Student: A tryptophan sits in a strand of our target, a glyoxalase-like domain-containing protein from Actinomycetes, where a nanobody's CDR3 runs alongside.

Target: MRMLIQEIMIDSESPADLARFWASLMGCRWGSVNADLAVVAAAPIRIAFQRVPEPKQVKNRLHLDVQVADAGEACASAIDLGARRAGREELNETGDGYVVMIDPEGNEFCFVVDNDGGWERLAAESLSQN

Starting nanobody: QVQLVESGGGVVQPGRSLRLSCAASGSISSFYLIGWYRQAPGKQRELVASIFSHRGRRNYADSVKGRFTISRDNSKNTMYLQMNSLKPEDTAVYYCYAFDLDELVLEESDADNYWGQGTQVTVSS

This is the structural model for those sequences.
């Protein structure tokens, strides 16, 4: 039996606003399905946001690692859209590594810079074993 | 473009049942979400029930849980709302609704959606 992840569903206090943040950040198409549901056509997988009444209380157990070419530019763009730095990062001399960010609803995520191509080599190796 | 046409509305006494139908001119299995909204006079349009076309997950407003059931027949491109134990508070115009992922946009403005023309349901003594 083949199993596929169709989309990632994220709980949100304000689905349209949070979807707009992520869509604007990643340059993706998006839309509000109704007051309780919004969708972002992110690659490689669609991200949806469903309304819940409770705010985020604890650190999220799932993180999105968003690959970008430059951490400084990505962080500046995210901050302009309403994110903030979490304060934790590890970048090497070539600018590769990660920066932990916090989205407008307090969800932790990372920008990942992989200009040395390590992630793409690992992904290609995994697919070639099938 | 897809057209949605509701039928089955009418006047009924409290406690009775009605079944609404929504016929689509295109395939309902291609939509991301299909559902029913209603609008009572002087109130905002509210979600009543919805179903994800591809996964079948159903959602209901709290005010109708246990009384209303959404269903679909993909071969007839029709979705249904079975409304049991009707109350005067259920009086409203009921609208068929659909959302297509092809309507997603790059712009700051929201995507447009598909709506039916509405069918009146009146629950009175």
């Amino acid at each position: 039996m083949r199993m596929l992840i169709q989309e990632i569903m994220i709980d949100s206090e304000s689905p349209a606003d949070l979807a707009r943040f992520w869509a604007s950040l990643m340059g993706c198409r998006w839309g509000s399905v109704n007051a309780d549901l919004a969708v972002v056509a992110a690659a490689p997988i669609r991200i949806a946001f469903q309304r819940v009444p409770e705010p985020k209380q604890v650190k999220n157990r799932l993180h999105l690692d968003v690959q970008v070419a430059d951490a400084g530019e990505a962080c500046a763009s995210a901050i302009d859209l309403g994110a903030r730095r979490a304060g934790r990062e590890e970048l090497n001399e070539t600018g590769d590594g990660y920066v932990v960010m916090i989205d407008p609803e307090g969800n932790e995520f990372c920008f990942v810079v992989d200009n040395d191509g390590g992630w793409e080599r690992l992904a290609a190796e995994s697919l070639s074993q099938n | 473009q897809v057209q949605l046409v509701e039928s089955g509305g009418g006047v009924v006494q409290p406690g009775r049942s009605l079944r609404l139908s929504c016929a689509a001119s295109g395939s309902i299995s291609s939509f991301y979400l299909i559902g029913w909204y209603r609008q009572a006079p002087g109130k905002q349009r509210e979600l009543v029930a919805s179903i994800f076309s591809h996964r079948g997950r159903r959602n209901y407003a709290d005010s109708v849980k246990g009384r209303f059931t959404i269903s679909r027949d993909n071969s007839k491109n029709t979705m249904y709302l079975q409304m049991n134990s009707l109350k005067p508070e259920d009086t409203a115009v009921y609208y068929c609704y659909a959302f297509d992922l092809d309507e997603l946009v790059l712009e700051e403005s929201d995507a447009d959606n598909y709506w039916g023309q509405g069918t009146q349901v009146t629950v009175s003594s």

Tutor: That is target Trp30, numbering each chain sequentially. All structures and outcomes here are computed from modelled interfaces, not measured. Our reference is the best design so far.

Student: Take Y32H with R57I. Binder Tyr32 hydrogen-bonds to target Glu7 and packs against Val33 and Val39; binder Arg57 grazes Gln50. Is my colleague right to expect poorer binding?

Tutor: Yes, as predicted. No reliable pose emerges. Histidine may be too short to bridge those partners, though either replacement could be responsible.

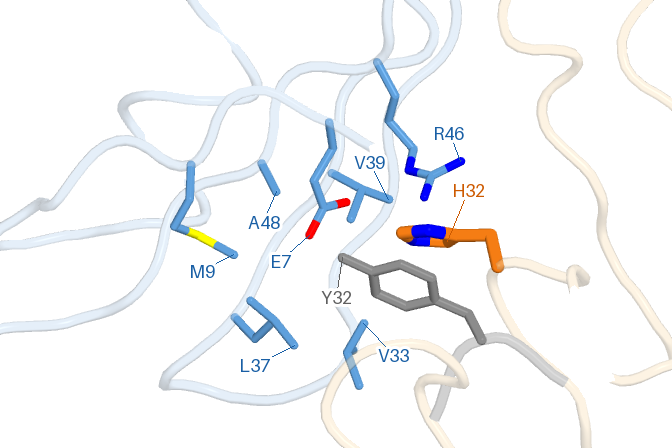
Y32H near target Glu7, Val33 and Val39, with old side chains gray, new ones orange and target residues blue. These views use one predicted model apiece and draw its polar contacts as dashes; the text follows the consensus of the predictions, so the two can differ.

Student: Binder His54 hydrogen-bonds to target Gln6, and binder Tyr97 to target Val33's backbone. Do H54T and Y97I make a better predicted binder?

Tutor: No, a worse one, without a dependable pose. Both newcomers are beta-branched and might fit awkwardly, but the cause is unresolved.

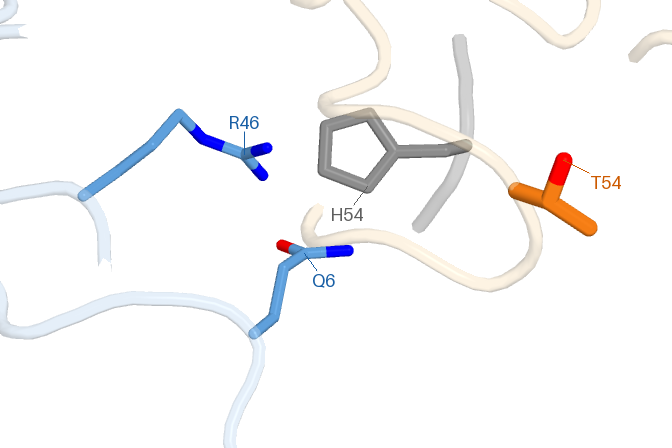
H54T near target Gln6 and Arg46.

Student: In CDR3, Val105 pairs backbones with target Trp30, Leu106 rests on Cys28 and Arg29, and Glu108 brushes Arg20. Would V105T, L106P and E108G strengthen the modelled grip?

Tutor: Yes, and this mutant becomes the reference. Thr105 keeps the pairing. Pro106 lies against Arg29 and gains a backbone bond to Trp30, while binder Glu107 loses one. Proline's rigidity and glycine's freedom may together shape the loop favorably.

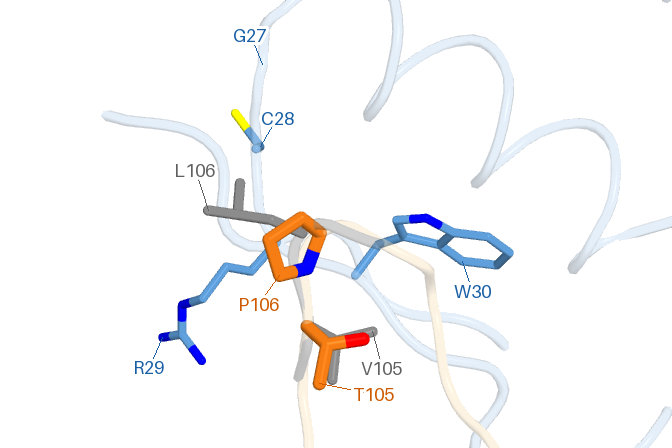
L106P and V105T near target Cys28, Arg29 and Trp30.

Student: Binder His54 now only skims target Gln6, while Ala111 and Asp112 have no steady partners. Are H54G, A111E and D112A an improvement or a liability?

Tutor: A predicted improvement, so we keep all three. None makes lasting contact, suggesting an indirect effect. Binder Tyr32 adds target Arg46 and Phe99 adds Gly31 and Val39, though binder Leu33 and Leu104 lose some packing.

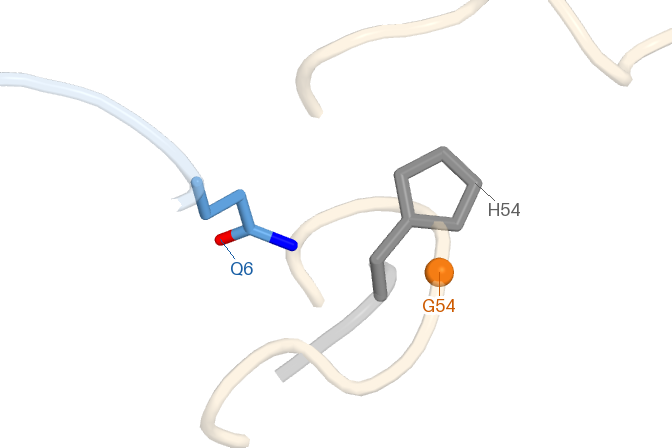
H54G near target Gln6.

Student: Binder Leu33 grazes target Val33; binder Phe99 covers Gly31, Ser32, Val33 and Val39. Before I order L33V with F99W, is it predicted to bind better or worse?

Tutor: Worse. Both new residues pack, and Trp99 bonds to target Ser32's backbone, but binder Asn113 loses its bond there. The larger ring may disturb the loop, despite new contacts elsewhere.

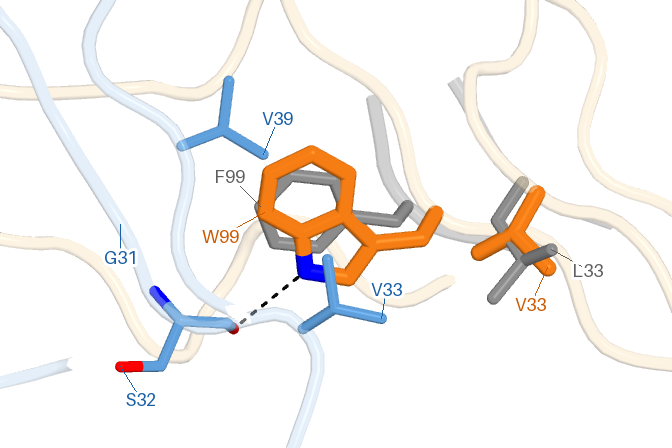
F99W and L33V near target Gly31, Ser32, Val33 and Val39.

Student: Binder Leu104 packs against target Arg29 and Trp30, with a backbone bond to Arg29. Gly108 brushes Trp30 and Gly31, and Phe99 covers its patch. Do F99I, L104F and G108R weaken or strengthen the computed association?

Tutor: They weaken it greatly, leaving no credible pose. Losing the flat ring at 99 or crowding the target strand could explain it.

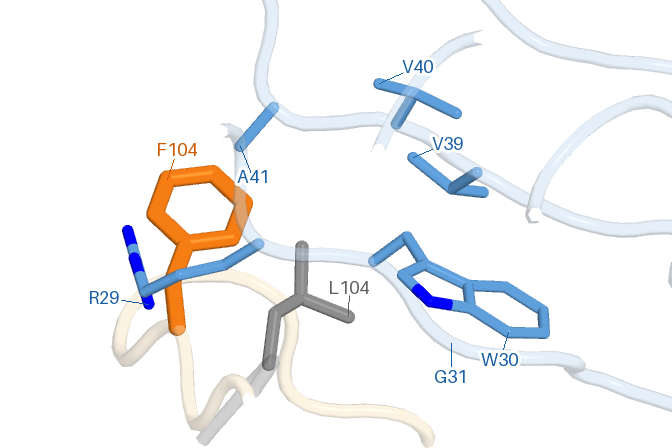
L104F laid onto the earlier pose, near target Arg29, Trp30 and Gly31.

Student: Next come L33V, S53T and N113H. Binder Leu33 and Ser53 skim target Val33 and Gln6 respectively; Asn113 bonds to Ser32's backbone. Is my colleague's prediction of poorer binding borne out?

Tutor: No, predicted binding is comparable, so the reference stays. Binder His113 preserves the bond, plausibly as another hydrogen-bonding side chain. It and binder Val33 pack against target Val33, with no net benefit.

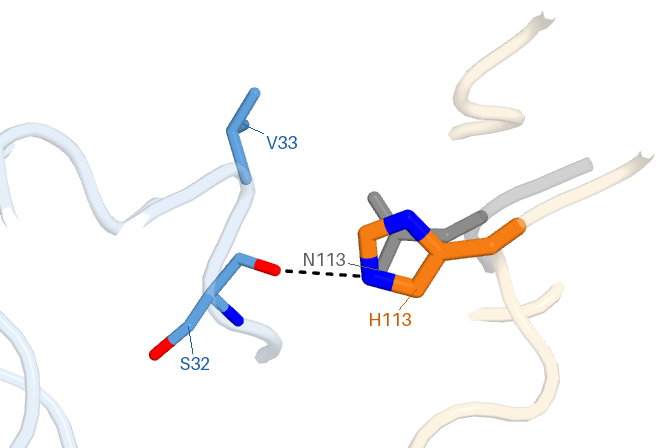
N113H near target Ser32 and Val33.

Student: Binder Leu104, Thr105 and Pro106 hold target Arg29 and Trp30. Do L104Y, T105E and P106L make a better binder in the prediction?

Tutor: No, a far worse one, with no convincing pose. A second aromatic at 104 hints at crowding, but the whole segment changes at once.

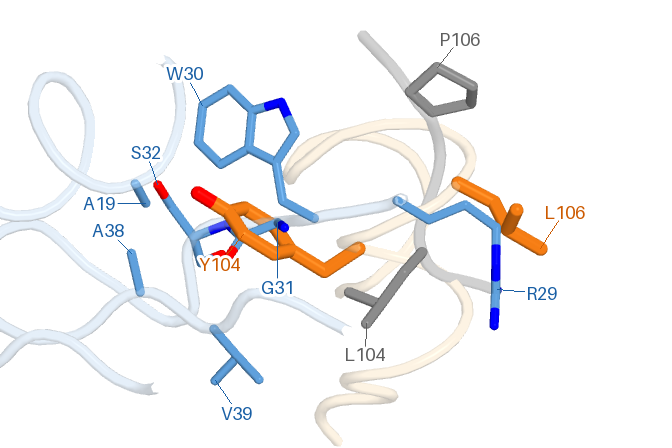
L104Y and P106L laid onto the earlier pose, near target Arg29 and Trp30.

Student: Would L104G and N113V strengthen the modelled grip? The old residues engage target Arg29 and Trp30, and Ser32's backbone, respectively.

Tutor: No, they weaken it sharply. Both newcomers hardly reach those partners, and binder Pro106 slips off Arg29. Glycine offers no side chain for packing and valine's cannot hydrogen-bond, so two anchors are probably lost.

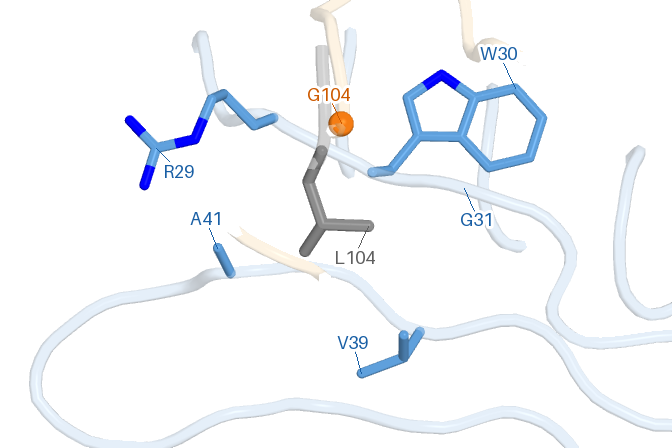
L104G near target Arg29 and Trp30.

Student: Binder Leu33 still grazes target Val33, and Ser109 has no steady partner. Do L33V and S109G help or hurt?

Tutor: They improve predicted binding and join the reference. The two valines pack together; Gly109 makes no stable contact, and binder Phe99 loses target Val39. Since L33V also appears in mutants that gain nothing, glycine's flexibility may contribute.

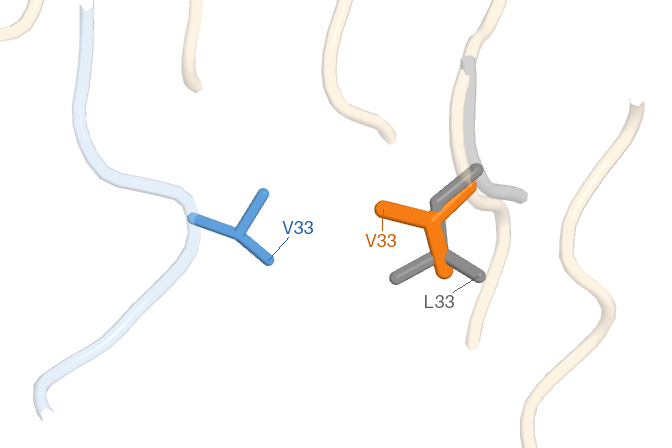
L33V near target Val33.

Student: Binder Leu101 leans on target Arg46, and Thr105 pairs with Trp30. Should I order L101N with T105V, expecting better binding, or worse?

Tutor: Predicted binding drops. Val105 keeps the backbone pairing, but Asn101 scarcely reaches Arg46. Leucine probably suits arginine's hydrocarbon stem better, though threonine's hydroxyl could matter too.

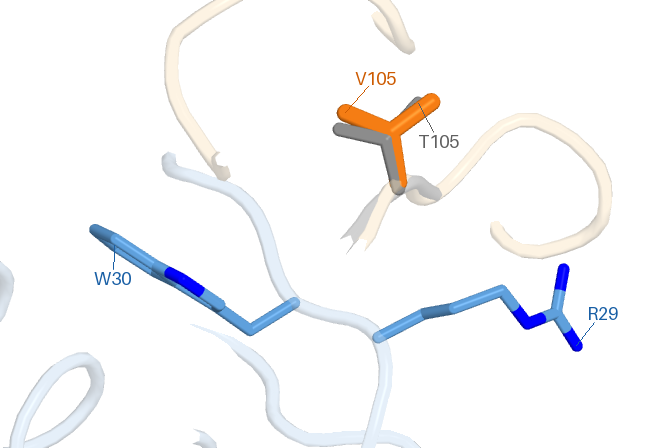
T105V near target Arg29 and Trp30.

Student: Binder Val33 meets target Val33, and Leu104 lies against Arg29 and Trp30. Do V33Y and L104E weaken or strengthen the modelled association?

Tutor: They weaken it severely, and no trustworthy pose remains. Glutamate might seem to complement arginine, but probably replaces nonpolar packing poorly. Tyrosine may also be too bulky.

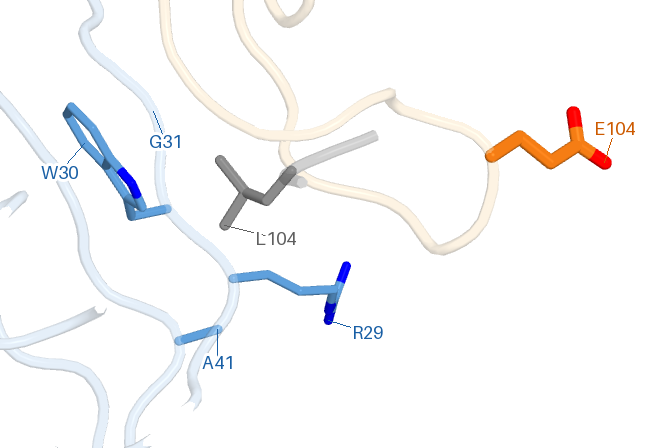
L104E laid onto the earlier pose, near target Arg29 and Trp30.

Student: Binder Arg55 now forms a salt bridge with target Glu7, and Tyr97 bonds to and packs against target Val33. My colleague expects poorer binding from R55S with Y97S. Do you agree?

Tutor: No, predicted binding is stronger, and this becomes the reference. Both interactions vanish, but binder framework Tyr37 bonds to target Asn34, Leu101 reaches Val39, and Gly109 pairs backbones with Ser32. Smaller side chains may let the surfaces settle together.

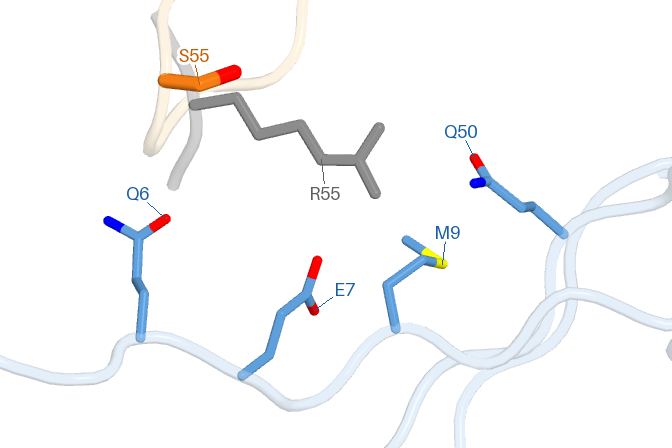
R55S near target Gln6 and Glu7.

Student: Binder Tyr32 bonds to target Glu7, Gly108 brushes Trp30 and Gly31, and Gly109 pairs with Ser32. Do Y32F, G108L and G109L make a better predicted binder?

Tutor: No, a much worse one, lacking a reliable pose. Phenylalanine has no hydroxyl for Glu7, and leucines may obstruct the loop's path. Either could suffice.

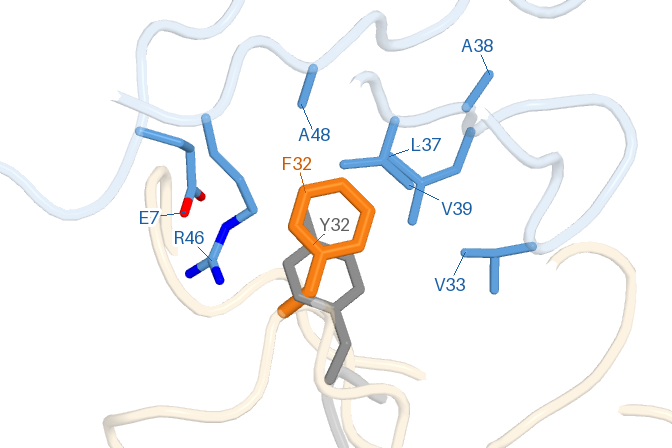
Y32F near target Glu7, Val33, Val39 and Arg46.

Student: Binder Phe52 rests on target Leu37, Ser53 has no steady partner, and Asp110 skims Ser32. Would F52L, S53T and D110E strengthen the modelled grip?

Tutor: No, it stays roughly where it is, so the reference stands. Leu52 still packs against target Leu37, suggesting a ring is unnecessary there. Glu110 packs against Ser32 without evident gain.

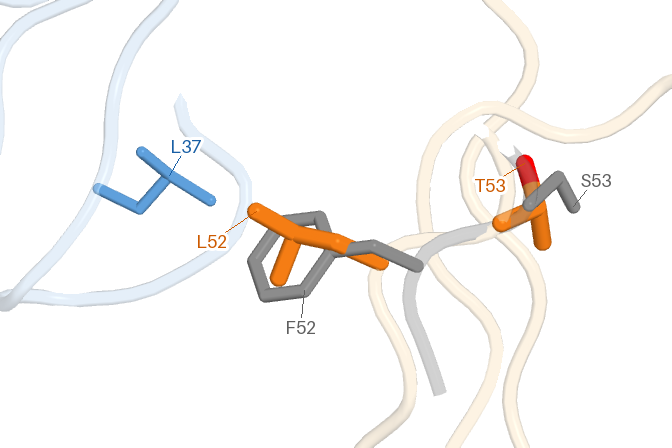
F52L and S53T near target Leu37.

Student: Which design is best overall?

Tutor: The R55S and Y97S mutant, which also carries L33V, H54G, V105T, L106P, E108G, S109G, A111E and D112A. It is predicted to bind far better than the start, with a confidently modelled interface.

Final nanobody: QVQLVESGGGVVQPGRSLRLSCAASGSISSFYVIGWYRQAPGKQRELVASIFSGSGRRNYADSVKGRFTISRDNSKNTMYLQMNSLKPEDTAVYYCSAFDLDELTPEGGDEANYWGQGTQVTVSS

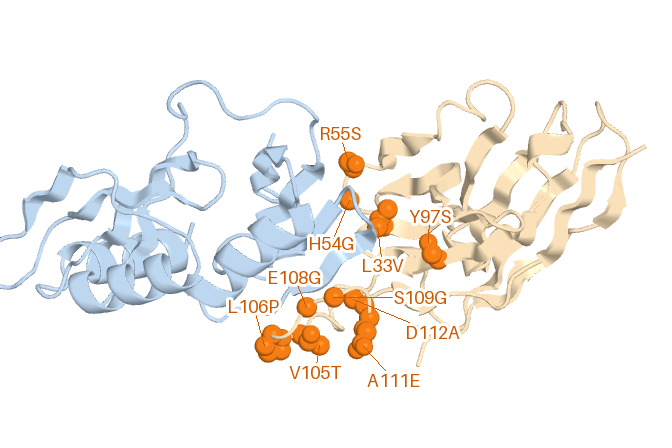
The final complex, target pale blue and binder pale orange, with changed side chains as orange spheres.

Student: So what does this target want?

Tutor: The predictions favor a CDR3 that follows target Arg29 through Val33 with backbone hydrogen bonds. On the binder, that means Leu104, Thr105 and Pro106, glycines at 108 and 109, and a hydrogen-bonding side chain at 113. Binder Phe99, Leu101 and Val33 supply nonpolar packing, Tyr32 and Tyr37 bond to target Glu7 and Asn34, and phenylalanine or leucine at 52 covers target Leu37. Small residues are favored at binder 54, 55 and 97.

The predictions argue against bulk at 108 and 109, replacing Tyr32 or Phe99, and aromatics, glycine or glutamate at 104. Every mutant combines replacements, however, so each single-position preference remains an inference.